# Substitutions in a nanobody against a PASTA domain-containing protein

The target is a PASTA domain-containing protein from Micrococcales, possibly a single domain of it.

Target sequence: MSLREKWADQERERQAANEERVRVREAERAKEAYKNSPVGLAETAYQNGDQFFQVEMEVSSLAGSHSSFGSSENRLVQAASTAVTLGQIEALGWHLEHAGYVFVETGSTSTNRVLATGQGVVTKGHVAGIYLFRRAGQKKI

Starting nanobody (VHH), the first parent: EVQLVESGGGLVQAGGSLRLSCVASGITLRKGAKAWYRQPPGNERDWVATIGYRKTAYADSVKGRFTVSRDNAKNTLYLQMNSLEPEDTATYYCWDGRNFIWGQGTLVTVSS

Predicted starting complex, target first:
């Protein structure tokens, strides 16, 4: 085997090792992302023996538009279904005790009106659901 | 070295049955929640069934047709799939909640 062929083999081995490192790192990131998901957090809390578990999930987001004639519309756009996620949490061994909803404003956008003074305002944000679970089969004291 | 290995997938005609297996190595399936998920072609991964800490639960689309079970002596999780429909075509994944790991998947194709 020539020196060039040995060099090429070493380069292929380095590339394969690097690709394996990337693959392993991405698998660890996916595992960690799942552990921090609502279902993953519910699993961890259950394994820890917790009597209650609470999680926040986005339920809907506010979307809006402006017109050049000064009108504004803000409307809630339903987020991905939380019902399936709540069902998965209950399947683990939790019971949904309480749900609360809050609006979380993340900003606003304004525009000047073409034919009038003043500004139309578009509010940005979302509705968060805050869900409290009790370990299933437990009674309130 | 912790692994989940699914098997038992294949081609089946509508109305048929398949039994999927998920064999664990390096961990025990006796403890923690276990689940099956599926990923239809070109779609996101959907929940199918969970053996939870207190109960077993199923997605509405599979209730009455699918049964999940666990054989602790063989360290194996099963999914019995009956009355299969073309919409059940997907790659099926086993999941272990205790260790937060997935298997590599087994393909199920249901033809009409």
């Amino acid at each position: 085997m020539s020196l060039r062929e040995k060099w090429a083999d070493q380069e292929r081995e380095r590339q394969a090792a690097n690709e394996e490192r990337v693959r392993v790192r991405e698998a660890e990131r996916a595992k960690e992302a799942y552990k921090n998901s609502p279902v993953g957090l519910a699993e961890t809390a259950y394994q820890n023996g917790d009597q209650f578990f609470q999680v926040e999930m986005e339920v809907s987001s506010l979307a809006g538009s402006h017109s050049s004639f000064g009108s504004s519309e803000n409307r809630l756009v339903q987020a991905a279904s939380t019902a399936v996620t709540l069902g998965q949490i209950e399947a683990l061994g939790w019971h949904l005790e309480h749900a609360g909803y809050v609006f979380v404003e993340t900003g606003s956008t304004s525009t000047n009106r073409v034919l009038a003074t003043g500004q139309g305002v578009v509010t940005k944000g979302h509705v968060a659901g805050i869900y409290l679970f009790r370990r299933a089969g437990q009674k309130k004291i | 070295e912790v692994q989940l290995v699914e098997s038992g997938g294949g081609l089946v005609q509508a109305g048929g049955s398949l039994r999927l297996s998920c064999v664990a190595s390096g961990i025990t399936l006796r403890k923690g929640a276990k689940a099956w998920y599926r990923q239809p072609p070109g779609n996101e991964r959907d929940w199918v069934a969970t053996i939870g800490y207190r109960k077993t639960a199923y997605a509405d689309s599979v209730k009455g047709r699918f049964t999940v079970s666990r054989d602790n002596a063989k360290n194996t999780l099963y999914l019995q799939m009956n009355s299969l429909e073309p919409e059940d075509t997907a790659t099926y994944y086993c999941w272990d909640g205790r260790n937060f790991i997935w298997g590599q998947g087994t393909l199920v194709t249901v033809s009409s």

All structures and effects described here come from computation, with outcomes judged from interface scores; nothing was measured at the bench.

## 1. A57Y

The binder with A57Y should, by prediction, bind the target less avidly than the parent. Residue 57 lies in CDR2 (numbering simply runs along each chain as shown). In the parent, Ala57 is a small side chain resting against the target's Ala91. The model finds no reliable placement for the tyrosine variant, so its new contacts can't be read. Tyrosine is far bulkier than alanine and may not fit in this setting, but that is an inference. The parent stays as it was.

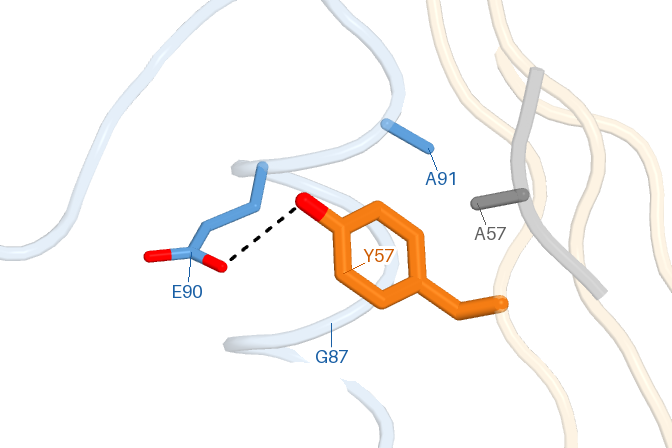
Close-up of A57Y, with the old side chain in gray, the new one in orange and target residues Gly87, Glu90 and Ala91 in blue. Here and below, any dashes link polar atoms that lie close in one sampled model; the text follows the consensus of the predictions, so the two can differ.

## 2. G32K

The G32K variant is predicted to show much weaker binding than the parent. Gly32 is in CDR1 and makes only marginal contact with the target's Glu43. On charge alone, a lysine near a glutamate looks attractive, yet the model can't settle on a pose for this variant. The likelier problem is size: a long side chain now sits where there was none. The parent is unchanged.

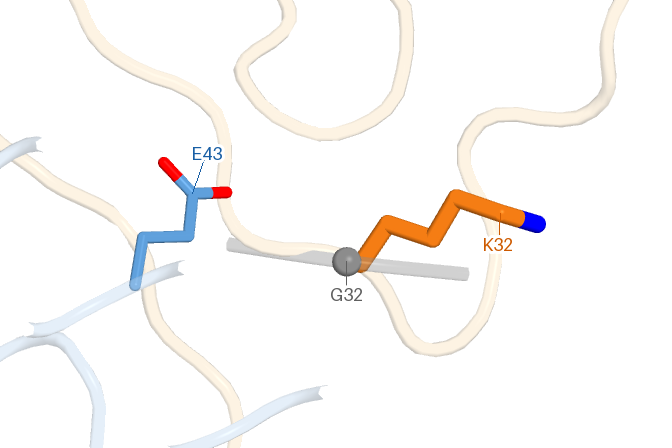
Close-up of G32K beside target residue Glu43.

## 3. Y53K

Bearing the Y53K substitution, the binder is predicted to bind the target far less strongly. Tyr53, in CDR2, does a lot in the parent: it hydrogen-bonds to the target's Glu43, lies against Glu43 and Tyr46, and pairs backbone to backbone with Leu92. Lysine could in principle offer its positive charge to Glu43, but it gives up the aromatic ring. With no dependable pose for the variant, the contacts don't say which of these contributions is lost. The parent is kept.

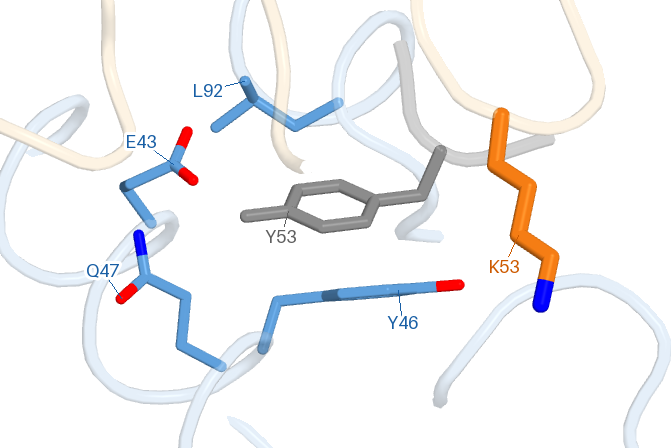
Close-up of Y53K, the variant laid onto the earlier design's pose, with target residues Glu43, Tyr46, Gln47 and Leu92.

## 4. F100K

The predicted outcome of F100K is a large loss of binding to the target. Phe100 belongs to CDR3 and has the broadest contact in the parent, covering the target's Lys31, Tyr34, Lys35, Gly40 and Glu43. The model gives no trustworthy pose once lysine replaces it. A plausible reason is that the substitution swaps a large aromatic surface for a positive charge in a spot that already holds two target lysines. The parent carries on without it.

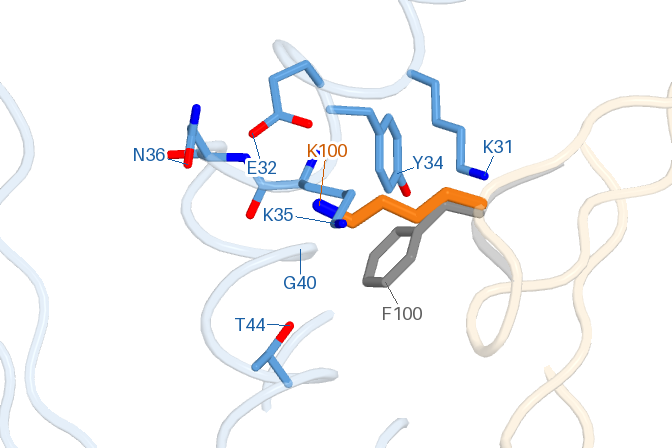
Close-up of F100K, the variant laid onto the earlier design's pose, with target residues Lys31, Glu32, Tyr34, Lys35, Asn36, Gly40 and Thr44.

## 5. T50V

From what the model says, T50V likely diminishes binding, and by a wide margin. Thr50 is a CDR2 residue that sits against the target's Ala91. Valine is close to threonine in size but has no hydroxyl, so this is a small change on paper. The parent's contacts show no hydrogen bond from Thr50 to the target that would account for such a drop, and the variant's own pose is too uncertain to help. The result is best left unexplained. The parent remains in place.

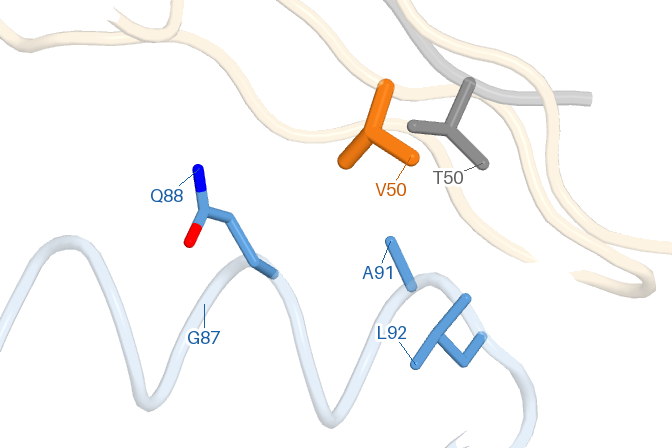
Close-up of T50V with target residues Gly87, Gln88, Ala91 and Leu92.

## 6. G52L

Following G52L, this binder will, by prediction, bind the target far less tightly. Gly52, also in CDR2, only grazes the target's Ala91 and Leu92. Leucine is hydrophobic, as those two neighbors are, so polarity is an unlikely culprit. Added bulk at a close approach is the more natural suspect, though the model offers no firm pose in which to check it. The parent is still the starting design.

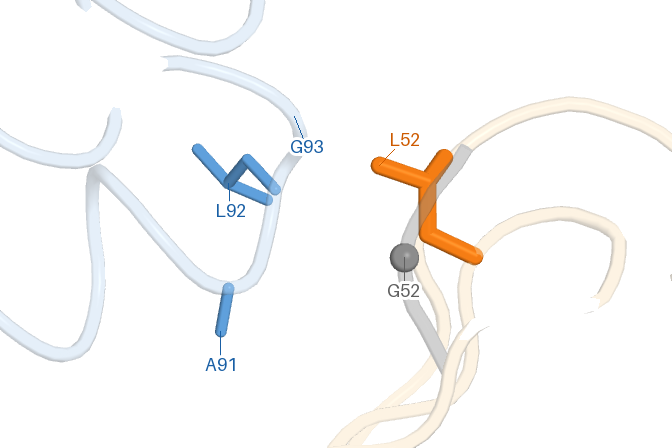
Close-up of G52L, the variant laid onto the earlier design's pose, with target residues Ala91, Leu92 and Gly93.

## 7. W95F

The binder with W95F should, by prediction, bind the target more avidly than the parent. Residue 95 is in CDR3, where Trp95 lies against the target's Tyr34. Phe95 keeps that same contact with a smaller aromatic ring. Elsewhere, the backbone of the binder's Arg98 picks up a hydrogen bond to the target's Gln47. Perhaps the smaller ring lets the loop settle better while still offering Tyr34 an aromatic partner. W95F is carried forward, and the design containing it is the new parent.

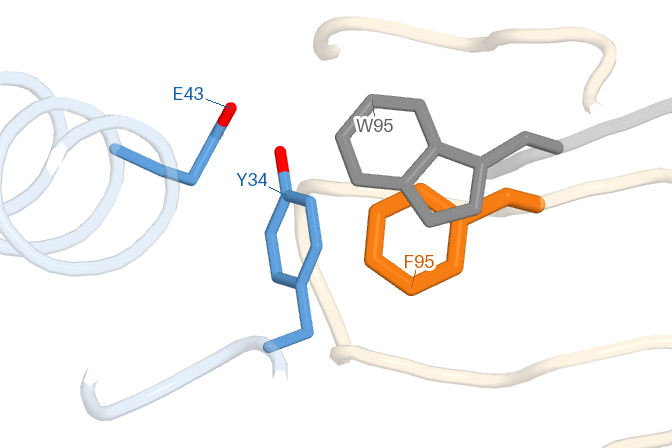
Close-up of W95F with target residues Tyr34 and Glu43.

## 8. Y53H

The Y53H variant is predicted to show binding on par with the parent. Tyr53 in CDR2 hydrogen-bonds to the target's Glu43, rests on Glu43 and Tyr46, and shares a backbone hydrogen bond with Leu92. His53 preserves most of this: the hydrogen bond to Glu43, the contact with Tyr46 and the backbone pairing with Leu92 all remain. It trades packing against Glu43 for packing against Leu92. Histidine is also aromatic and polar, which probably explains why so little changes. The parent is not replaced.

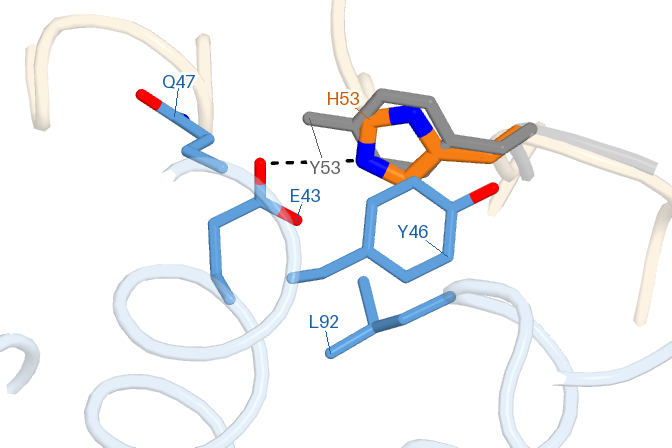
Close-up of Y53H with target residues Glu43, Tyr46, Gln47 and Leu92.

## 9. Y53R

Bearing the Y53R substitution, the binder is predicted to bind the target more strongly. The contacts don't explain why. Tyr53's bonds and packing with Glu43, Tyr46 and Leu92 disappear, and Arg53 has no lasting contact with the target in this model. Other losses are the hydrogen bonds from Tyr37 to Gln88, from Arg54 to the backbone of Ala136, and from the backbone of Gly97 to Gln47. The one listed gain is the binder's Trp47 settling against the target's Val84. Even so, Y53R is carried forward and joins W95F in the parent.

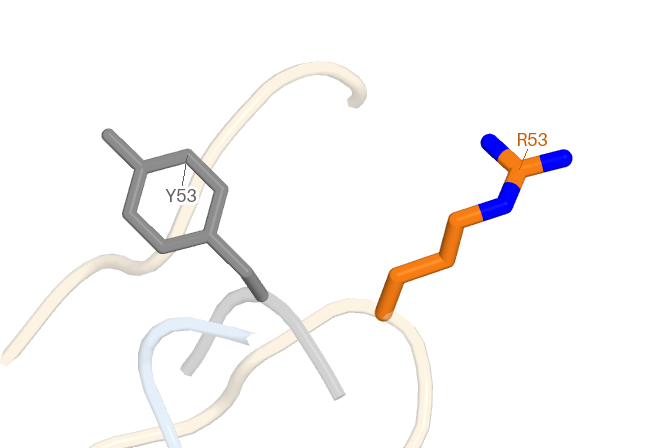
Close-up of Y53R, the old binder laid onto the new pose, with no target residue close enough to be drawn.

## 10. G97D

The predicted outcome of G97D is a large loss of binding to the target. Gly97 sits in CDR3 and comes only lightly into contact with the target's Tyr34 and Glu43. No credible pose emerges for the aspartate variant. The simplest inference is charge: aspartate puts a negative group close to Glu43, which is negative as well. The parent, with W95F + Y53R, stands.

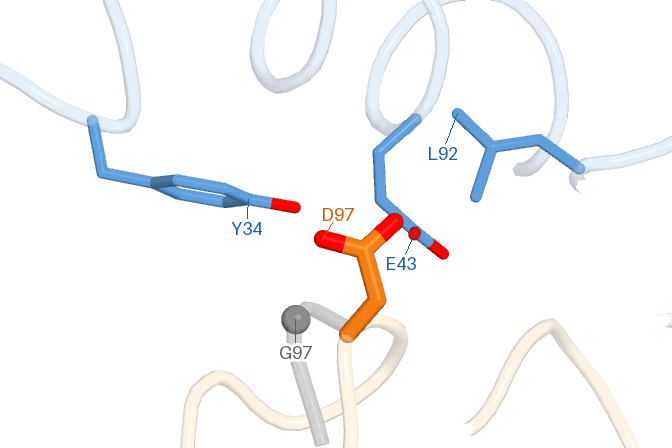
Close-up of G97D, the variant laid onto the earlier design's pose, with target residues Tyr34, Glu43 and Leu92.

## 11. G97I

From what the model says, G97I likely enhances binding. Where Gly97 had only light contact with the target's Tyr34 and Glu43, Ile97 rests against Glu43 and Leu92. A hydrophobic side chain is a sensible match for Leu92, and it brings no charge near Glu43. There are gains elsewhere too: the binder's Tyr37 now hydrogen-bonds to and packs against the target's Tyr34, and Lys55 reaches Ala91. G97I is carried forward, so the parent now holds W95F + Y53R + G97I.

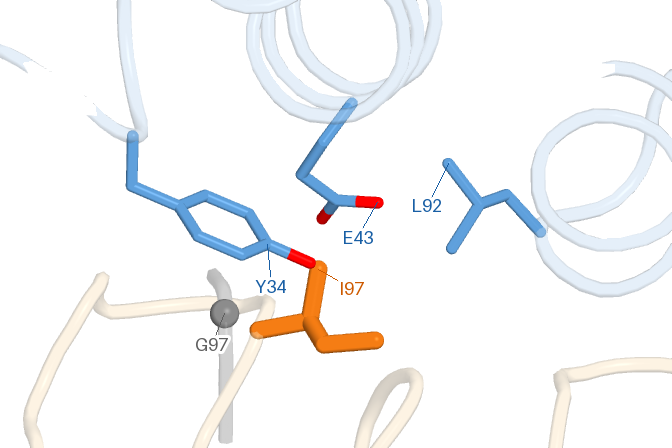
Close-up of G97I with target residues Tyr34, Glu43 and Leu92.

## 12. A57Y

Following A57Y, this time on the current parent, the binder is predicted to bind the target about as tightly as before. Ala57 in CDR2 has only slight contact with the target's Gly87 and Ala91. Tyr57 does more, lying against Gly87 and Gln88, and the model can place it. The extra contact surface evidently brings no predicted benefit, and the contacts don't show what offsets it. The parent keeps its alanine.

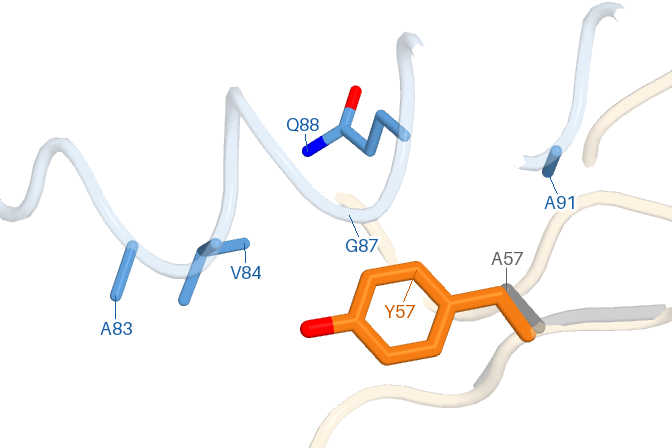
Close-up of A57Y with target residues Ala83, Val84, Gly87, Gln88 and Ala91.

## 13. G32S

The binder with G32S should, by prediction, bind the target less avidly than the parent. Neither Gly32 nor Ser32, in CDR1, has a lasting contact with the target, so any effect must be indirect. The visible difference is in CDR3, where Phe100 no longer packs against the target's Glu43. Serine is small and uncharged, so even a modest side chain here may disturb the neighboring loop. The parent is unchanged.

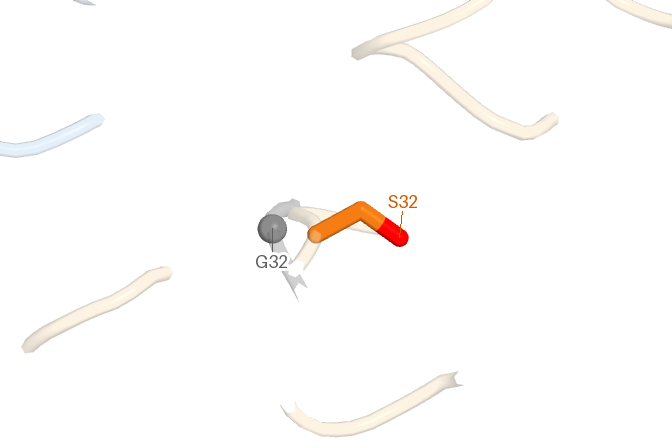
Close-up of G32S, with no target residue close enough to be drawn.

## 14. R53E

The R53E variant is predicted to show far weaker binding than the parent. In the parent as now modelled, Arg53 in CDR2 forms a salt bridge with the target's Glu43, packs against Tyr46 and Leu92, and hydrogen-bonds to the backbone of Leu92, while its own backbone pairs with that of Ala91. Glu53 holds none of these. Reversing the charge opposite Glu43 most likely turns attraction into repulsion. Tyr37, Arg54 and Phe100 also lose packing against Tyr34, Ala136 and Glu43, respectively. New contacts from Ala33 to Leu92 and Arg98 to Gln47 don't compensate. The parent keeps Arg53.

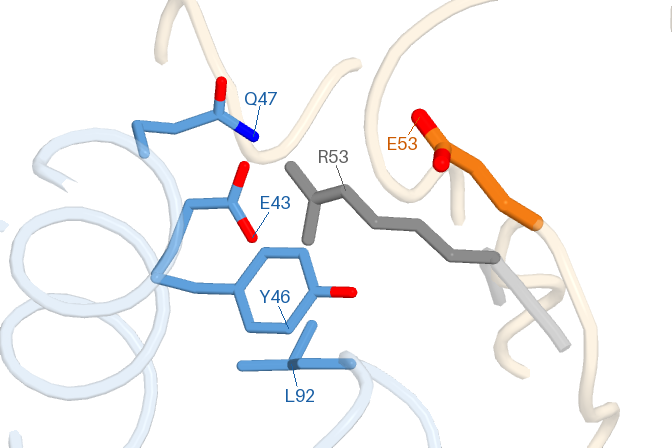
Close-up of R53E with target residues Glu43, Tyr46, Gln47 and Leu92.

## 15. F95H

Bearing the F95H substitution, the binder is predicted to bind the target far less strongly. Phe95 in CDR3 packs against the target's Tyr34, and the model finds no convincing pose with histidine in its place. Histidine is still a ring, but a smaller and more polar one, so it is probably a poorer partner for Tyr34. The parent stays as it was.

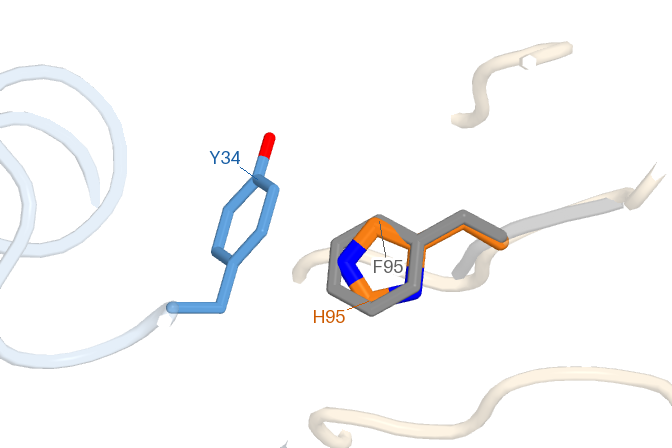
Close-up of F95H, the variant laid onto the earlier design's pose, with target residue Tyr34.

## The best design

The best design overall is the parent set at G97I, carrying W95F + Y53R + G97I. It is predicted to bind far more strongly than the starting nanobody, and the model is moderately confident of its interface.

Final sequence: EVQLVESGGGLVQAGGSLRLSCVASGITLRKGAKAWYRQPPGNERDWVATIGRRKTAYADSVKGRFTVSRDNAKNTLYLQMNSLEPEDTATYYCFDIRNFIWGQGTLVTVSS

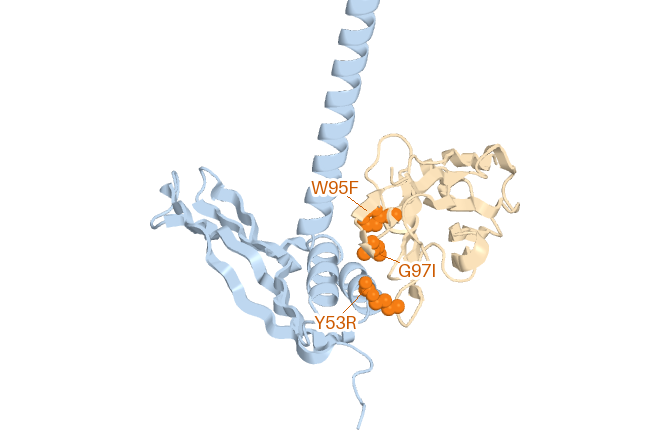
The whole final complex, with the target in pale blue, the binder in pale orange and the side chains that differ from the start as orange spheres.

## What this target wants from a binder

The predictions favor an aromatic CDR3 surface around the target's Tyr34. Position 95 does best with phenylalanine, ahead of tryptophan and well ahead of histidine. Phe100 spans Lys31 to Glu43 and should not become lysine. Position 97 favors hydrophobic isoleucine against Leu92 and rejects aspartate near Glu43.

In CDR2, position 53 faces Glu43. Arginine is favored there, tyrosine and histidine are serviceable, and glutamate is to be avoided. Positive charge alone isn't a safe rule, since lysine fares badly on the starting design; arginine was tried only after W95F, so the two results aren't directly comparable. Thr50 is best left alone, even though the reason is unclear.

Glycines 32 and 52 are best kept: both side chains tried at 32 and the one tried at 52 are predicted to hurt. Position 57 depends on its surroundings, as tyrosine is predicted to be harmful on the starting design and neutral once 95, 53 and 97 have changed. Which of those three changes makes the difference can't be told from these variants.